Scientist: What is the target, and where does the binder sit on it?

Colleague: It is a homolog of the E. coli HemY protein from Enterobacteriaceae, and the stretch modelled may be just one domain of it.
Target sequence: MGDRPLLWSTLGQSLMKHGEWQEATLAFRAALKQRPDAYDYAWLADALDRLHQPEEAATMRRDGLMLTLQNNNPPQ

Scientist: The binder is a nanobody of 116 residues, numbered straight along the chain.
Starting binder: EVQLVESGGGLVQAGGSLRLFCAASGFLSSDYDMAWLRQAPGKRREWVALILESGRIFYADSVKDRFTISRDNAKNTVSLQMNSLKPEDTAIYFCARRLDDGRFLWGQGTQVTVSS

Co-folded model of the target and the binder:
Amino acid sequence: MGDRPLLWSTLGQSLMKHGEWQEATLAFRAALKQRPDAYDYAWLADALDRLHQPEEAATMRRDGLMLTLQNNNPPQ
Amino acid sequence: EVQLVESGGGLVQAGGSLRLFCAASGFLSSDYDMAWLRQAPGKRREWVALILESGRIFYADSVKDRFTISRDNAKNTVSLQMNSLKPEDTAIYFCARRLDDGRFLWGQGTQVTVSS
Repeated sequence: MGDRPLLWSTLGQSLMKHGEWQEATLAFRAALKQRPDAYDYAWLADALDRLHQPEEAATMRRDGLMLTLQNNNPPQ
Repeated sequence: EVQLVESGGGLVQAGGSLRLFCAASGFLSSDYDMAWLRQAPGKRREWVALILESGRIFYADSVKDRFTISRDNAKNTVSLQMNSLKPEDTAIYFCARRLDDGRFLWGQGTQVTVSS
């Protein structure tokens, strides 16, 4: 049983390494469409910054942060 | 090691104001994501306000235009000014700060009670 979101995320990271920012956003969005993931939100935000889209990048960082906070509990 | 400490909670009448503070007890980098969250009795914890490392700020719709988050990196503090308080704002308020490894430091929480 393959992990399709991981394949898209790995493709996105390779595209970032090669400076293909727009294509990287498509790959990370494909991964996020299948499941939320804080790393993919952060990568997407980085790609959007490279594309000079700072408002959308900030929104993606917000979404990643909210996901992380939902999965962490305060000390009792 | 490093701890976060909330302060400024208390009892206030509806329509009133409170200012919460969150201070770190040790060294942390000056550029960090920071959040205020709250949890009312019997309810899930919800985020209230976020300030990103970049300085970008977000508010939950329920508190927008009433609450203001601010960060003083020199003092390693974050505050939450809460105006026009309503009974539904009654909760334990927590601050949380993102660490470099992606985990969050949490404070102990401070009780805010808004009476009608």

Colleague: Its predicted site on the target is mostly helical, running from Ala38, Tyr39 and Ala42 through Pro54 to Arg62 and on to Leu65, Met66, Thr68 and Leu69. It ends in a loop, Asn72 to Pro75. The surface is largely greasy, with Glu55, Arg61 and Arg62 supplying charge. In the starting pose, the binder's Trp106 covers the loop, Arg45 hydrogen-bonds to the target's backbone at Leu69 and Asn72, and CDR2 and CDR3 cover the helices. All of this is computed, not measured: whether a swap helps or hurts is judged from how a structure prediction model rates the interface.

Scientist: The first variant has three swaps: serine in place of Glu53 in CDR2, and valine in place of Asp101 and threonine in place of Gly102 in CDR3. Glu53 and Asp101 have no steady contact with the target, and Gly102 only grazes Thr68. Is predicted binding lower or higher after these swaps?

Colleague: Higher, so all three carry forward into the baseline. Val101 now rests against the target's Ala38 and Tyr39, with a backbone hydrogen bond to Thr68. Thr102 meets Tyr39, and its backbone bonds to Asn72, as does that of Phe104. Ser53 still touches nothing steadily. The likely reason is that CDR3 gains side chains that reach the target, though the three swaps aren't separated.

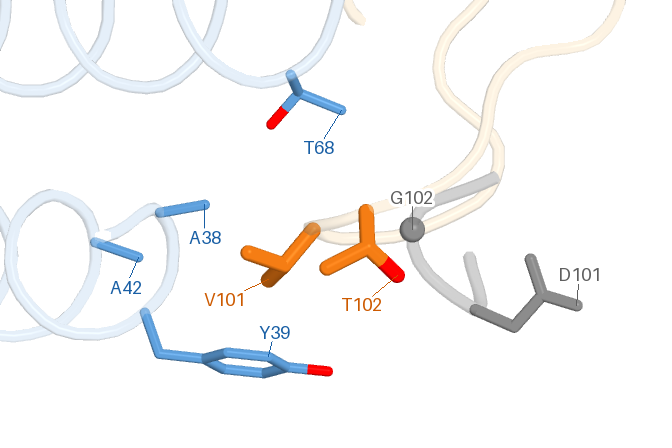
Valine in place of Asp101 and threonine in place of Gly102, with the old binder laid onto the new pose: old side chains gray, new ones orange, and target residues Ala38, Tyr39, Ala42 and Thr68 blue. Throughout, dashed lines are the polar contacts of just the one model drawn; the text follows the consensus of the predictions, so the two can differ.

Scientist: Next, tyrosine in place of Leu50, valine in place of Leu52 and tyrosine in place of Phe104. Leu50 lies against the target's Arg62 and Leu65, Leu52 against Ala58, and Phe104 against Leu65, Thr68 and Leu69, with its backbone bonded to Asn72. Do these swaps weaken or strengthen predicted binding?

Colleague: They weaken it, by a large margin, and the baseline stays. The model finds no placement it trusts, so there are no new contacts to read. Tyrosine's polar hydroxyl may suit a greasy patch poorly, but nothing here shows which swap does the damage.

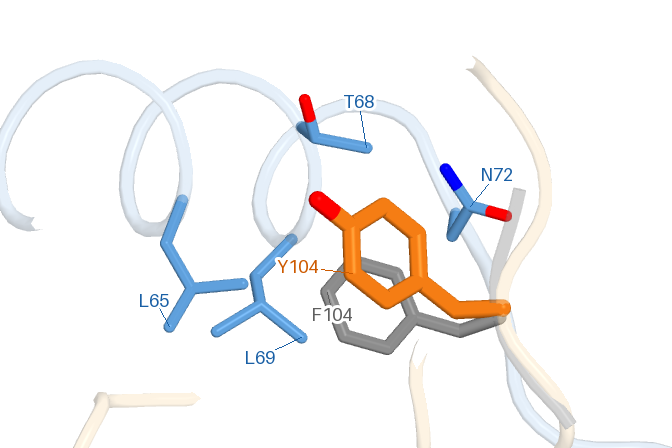
Tyrosine in place of Phe104, with the variant laid onto the earlier design's pose, near target residues Leu65, Thr68, Leu69 and Asn72.

Scientist: Now a single swap in CDR2, leucine in place of Phe58, which sits on the target's Ala58 and Arg62. Does it make this a weaker binder, by prediction?

Colleague: Yes, a weaker one, so Phe58 stays. Leu58 keeps Arg62 but loses Ala58, and the backbone bond from Phe104 to Asn72 disappears too. Leucine is smaller and has no aromatic ring, which probably leaves this spot less well covered.

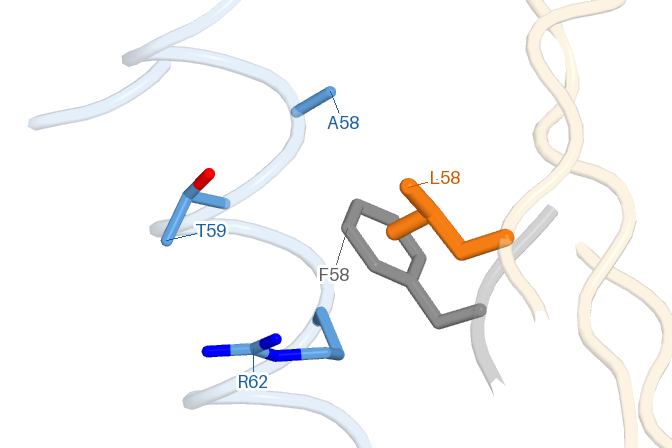
Leucine in place of Phe58, near target residues Ala58, Thr59 and Arg62.

Scientist: The same leucine in place of Phe58 comes up again, this time with glutamine in place of Arg103 in CDR3. Phe58 has the contacts just described, and Arg103 brushes Thr68 and Asn72. Is predicted binding lower or higher?

Colleague: Lower, and the baseline is unchanged. Leu58 reaches both Ala58 and Arg62 this time, and Gln103 brushes the same two residues as the arginine did. Trp47 even gains Arg62, and Leu52 gains Arg61, while Phe104 again loses its backbone bond. The contacts alone don't settle it, but the loss of the aromatic ring at 58 is common to both leucine variants.

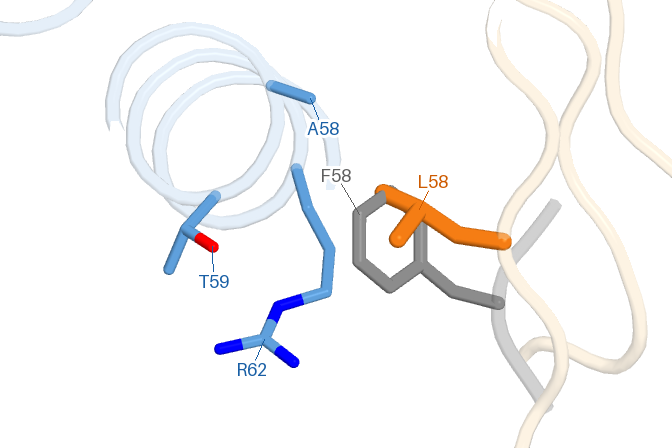
Leucine in place of Phe58, in the variant that also changes Arg103, near target residues Ala58, Thr59 and Arg62.

Scientist: What about glutamate in place of Leu52 with asparagine in place of Thr102? Leu52 rests on the target's Ala58, while Thr102 touches Tyr39 and bonds through its backbone to Asn72. Do the swaps weaken or strengthen predicted binding?

Colleague: They weaken it greatly, and neither is kept. The model can't commit to a pose, so the new contacts are unknown. A negative charge where a greasy side chain met an alanine is a plausible cause, but the asparagine can't be cleared.

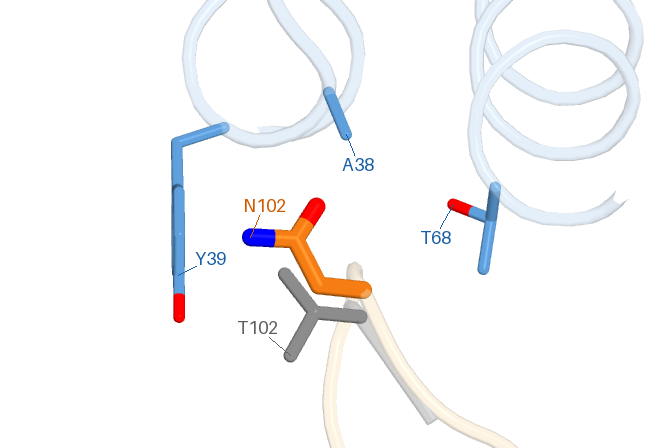
Asparagine in place of Thr102, near target residues Ala38, Tyr39 and Thr68.

Scientist: Then alanine in place of Leu50 and isoleucine in place of Leu52. The leucines cover Arg62 and Leu65, and Ala58, respectively. Is this variant predicted to be a weaker binder?

Colleague: Yes, weaker, so both leucines stay. Again there is no reliable pose to compare. Alanine is much smaller than leucine and probably leaves part of the surface around Leu65 uncovered, while isoleucine is a milder change. The two weren't tried apart.

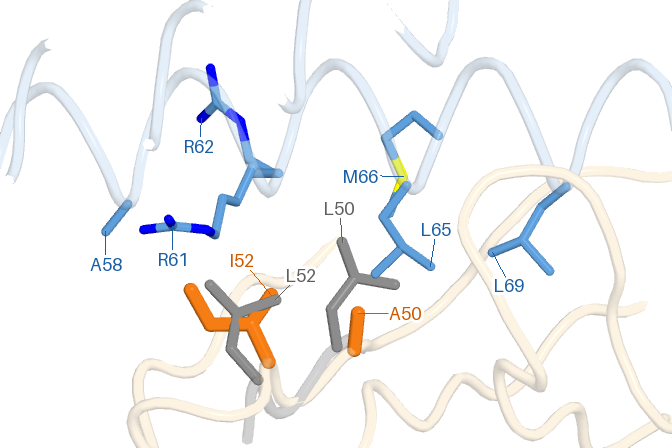
Isoleucine in place of Leu52 and alanine in place of Leu50, near target residues Ala58, Arg61, Arg62, Leu65, Met66 and Leu69.

Scientist: Three swaps now: threonine in place of Leu28 in CDR1, proline in place of Val101 and valine in place of Thr102. Leu28 has no steady contact. Val101 touches Ala38 and Tyr39 and bonds through its backbone to Thr68; Thr102 touches Tyr39 and bonds the same way to Asn72. Is predicted binding lower or higher?

Colleague: Neither; it is essentially the same, and the baseline is kept. Pro101 holds the old contacts and adds Ala42, and Leu52 picks up Arg61. Against that, Val102 keeps Tyr39 but loses the backbone bond to Asn72, as does Phe104. Thr28 still touches nothing steadily. The gains and losses may simply offset each other.

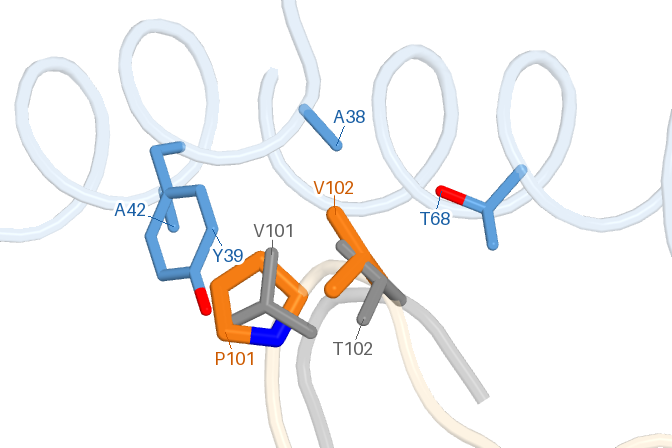
Proline in place of Val101 and valine in place of Thr102, near target residues Ala38, Tyr39, Ala42 and Thr68.

Scientist: Back to Phe58, on Ala58 and Arg62, now with aspartate in its place. Arg62 is positively charged, so an attraction is conceivable. Does the swap weaken or strengthen predicted binding?

Colleague: It weakens it severely, and Phe58 stays. No trustworthy pose comes out. This is a lone swap, so the loss belongs to it: a small, charged side chain is probably a poor substitute for a large aromatic one here, whatever Arg62 might offer.

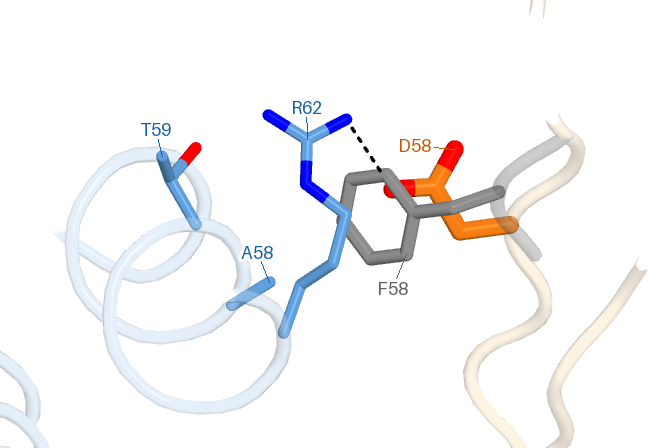
Aspartate in place of Phe58, near target residues Ala58, Thr59 and Arg62.

Scientist: Next, valine in place of Asp33 in CDR1, lysine in place of Arg56 in CDR2 and tyrosine in place of Phe104. Asp33 sits against Leu65. Arg56 forms a salt bridge with the target's Glu55 and lies on Ala58. Phe104 covers Leu65, Thr68 and Leu69, with its backbone bond to Asn72. Is this a weaker binder, by prediction?

Colleague: Yes, far weaker, and none of the three is kept. The model gives no dependable pose. Tyrosine at 104 also featured in the earlier collapse, which makes it a suspect, but it had company both times.

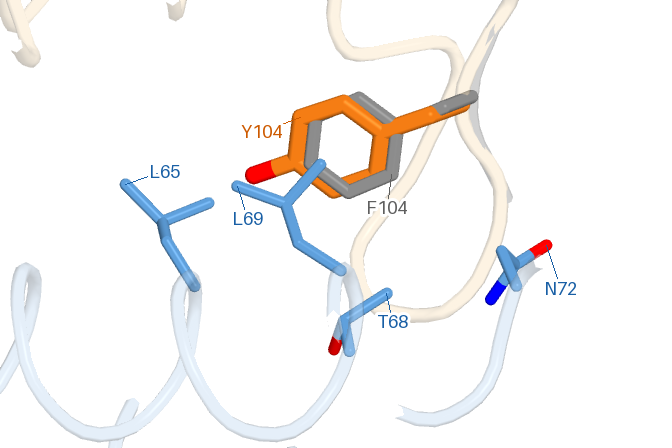
Tyrosine in place of Phe104, near target residues Leu65, Thr68, Leu69 and Asn72.

Scientist: Now tyrosine in place of Arg56 alone. That gives up the salt bridge with Glu55 and puts the contact with Ala58 at risk. Is predicted binding lower or higher?

Colleague: Higher, and Tyr56 joins the baseline. It lies against both Glu55 and Ala58, with no salt bridge. The aromatic ring's broad contact probably outweighs the charge pair.

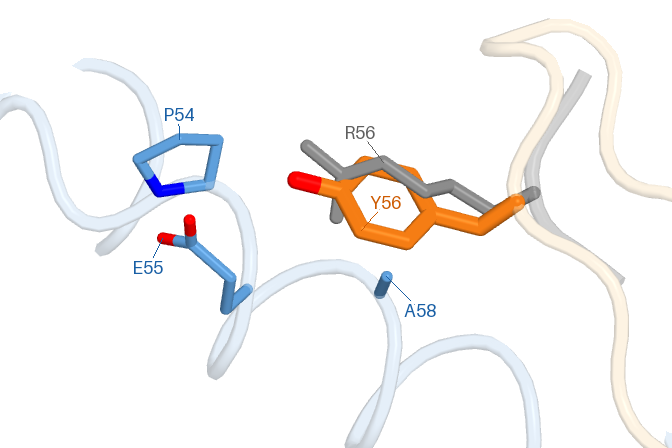
Tyrosine in place of Arg56, near target residues Pro54, Glu55 and Ala58.

Scientist: With Tyr56 in place, consider phenylalanine in place of Leu52 and alanine in place of Arg98 in CDR3. Leu52 rests on Ala58, and Arg98 on Leu65. Do these swaps weaken or strengthen predicted binding?

Colleague: They weaken it badly, so the baseline stands. Phe52 reaches Arg61, Arg62 and Leu65 but leaves Ala58, and Ala98 hardly meets Leu65. Tyr56 gains Pro54, yet Arg45 loses a hydrogen bond to Asn73, and Trp106 loses its contact with that residue. Alanine is probably too short to replace arginine's reach, but the phenylalanine may be at fault as well.

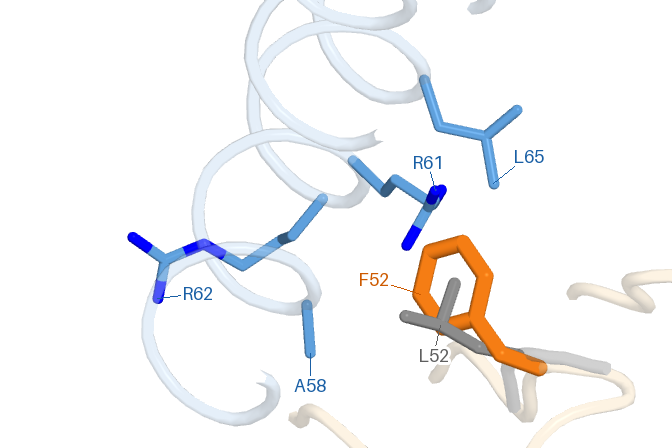
Phenylalanine in place of Leu52, near target residues Ala58, Arg61, Arg62 and Leu65.

Scientist: Position 56 again: lysine in place of Tyr56, which touches Glu55 and Ala58. Is the result predicted to be a weaker binder?

Colleague: Yes, weaker, so Tyr56 stays. Lys56 forms a salt bridge with Glu55 and still touches Ala58. As with the arginine, the charge pair doesn't seem to make up for the missing aromatic ring.

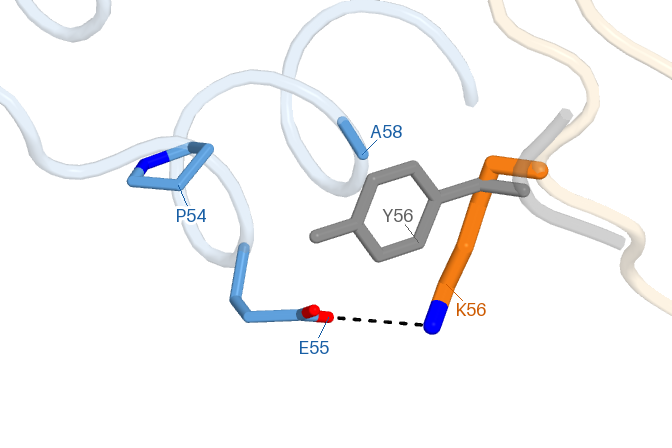
Lysine in place of Tyr56, near target residues Pro54, Glu55 and Ala58.

Scientist: What about leucine in place of Asp33? The aspartate sits against the target's Leu65, so a greasy partner might look natural. Is predicted binding lower or higher?

Colleague: Lower, by a wide margin, and Asp33 stays. Leu33 touches Leu65 just as the aspartate did, and Tyr56 even gains Pro54. The contacts don't explain the drop.

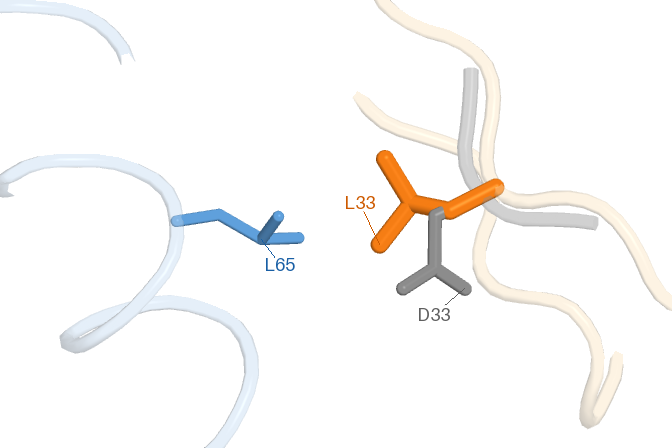
Leucine in place of Asp33, near target residue Leu65.

Scientist: Next, phenylalanine in place of Leu50 with lysine in place of Arg98. In the current baseline Leu50 touches Arg62, and Arg98 touches Leu65. Do the swaps weaken or strengthen predicted binding?

Colleague: They strengthen it, and both are carried forward. Phe50 spreads over Arg62, Leu65, Met66 and Leu69, Lys98 keeps Leu65, and Tyr56 gains Pro54. The larger aromatic side chain probably covers more of the greasy patch, though the lysine's share is unknown.

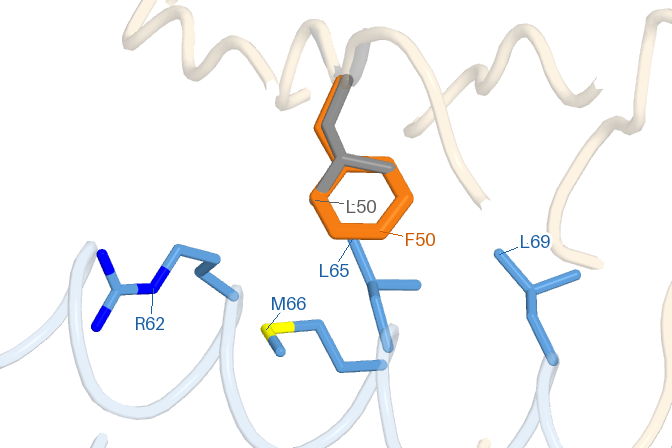
Phenylalanine in place of Leu50, near target residues Arg62, Leu65, Met66 and Leu69.

Scientist: Now valine in place of Phe104, which covers Leu65, Thr68 and Leu69. Is this smaller side chain predicted to make a weaker binder?

Colleague: Not weaker; stronger, in fact, and Val104 enters the baseline. It gives up Leu65, keeps Thr68 and Leu69, and adds Asn72. With Phe50 already on Leu65, a compact greasy side chain may be enough here, but that is a guess.

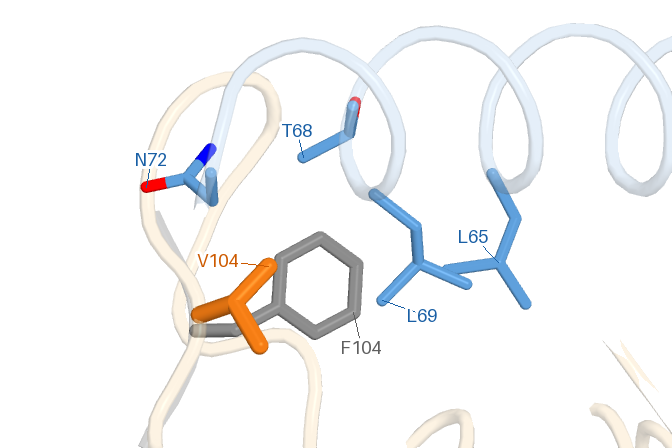
Valine in place of Phe104, near target residues Leu65, Thr68, Leu69 and Asn72.

Scientist: Then asparagine in place of Val101, which touches Ala38 and Tyr39 and bonds through its backbone to Thr68. Is predicted binding lower or higher?

Colleague: Neither; it is about the same, and valine is kept. Asn101 makes the same contacts, including the backbone bond. That bond doesn't depend on the side chain's chemistry, which may be why a polar residue is tolerated.

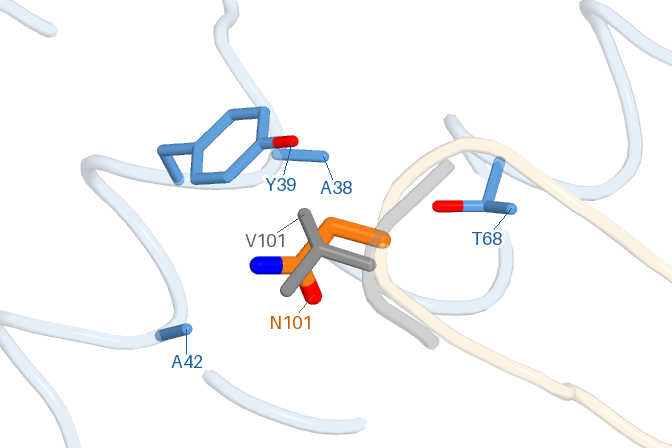
Asparagine in place of Val101, near target residues Ala38, Tyr39, Ala42 and Thr68.

Scientist: And glycine in place of Ser30 in CDR1, where the serine has no steady contact? Does it weaken or strengthen predicted binding?

Colleague: Neither; it's steady, and the serine stays. Gly30 touches nothing steadily either, so little change is expected.

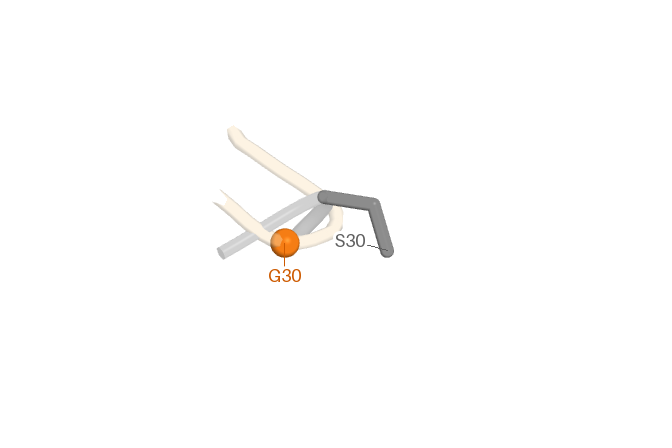
Glycine in place of Ser30, with no target residue close enough to be drawn.

Scientist: So which design comes out best?

Colleague: The baseline as it now stands, with Phe50, Ser53, Tyr56, Lys98, Val101, Thr102 and Val104. It is predicted to bind far better than the start, with a confidently modelled interface.
Best design: EVQLVESGGGLVQAGGSLRLFCAASGFLSSDYDMAWLRQAPGKRREWVAFILSSGYIFYADSVKDRFTISRDNAKNTVSLQMNSLKPEDTAIYFCARKLDVTRVLWGQGTQVTVSS

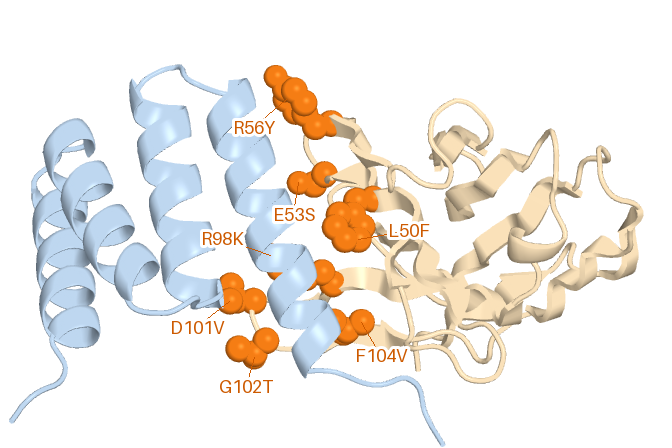
The whole final complex, with the target pale blue, the binder pale orange and the side chains that differ from the start shown as orange spheres.

Scientist: What does this target want from a binder?

Colleague: The predictions favor large aromatic side chains in CDR2. At 58, phenylalanine beats leucine and, by far more, aspartate. At 56, tyrosine beats both arginine and lysine, despite their salt bridges with Glu55. At 50, phenylalanine looks best, though it arrived together with Lys98.

Scientist: And the rest of the interface?

Colleague: Leu52 is best left alone: valine, isoleucine, glutamate and phenylalanine all appear in losing variants, though never by themselves. At 104, valine is favored over phenylalanine, and tyrosine is doubtful. At 101, valine, proline and asparagine all seem workable as long as the backbone bond to Thr68 holds. Thr102 adds contact with Tyr39. At 98, a long, positively charged side chain looks safer than alanine. Trp106 and Arg45 hold the Asn72 to Pro75 loop in the model, but neither was varied.

Scientist: What should be avoided?

Colleague: Charge at 58, above all, and probably at 52. Trading an aromatic ring at 56 for a salt bridge is also disfavored. So is replacing Asp33 with leucine, even though the contacts give no reason. Swaps at 30, away from the target, are expected to matter little.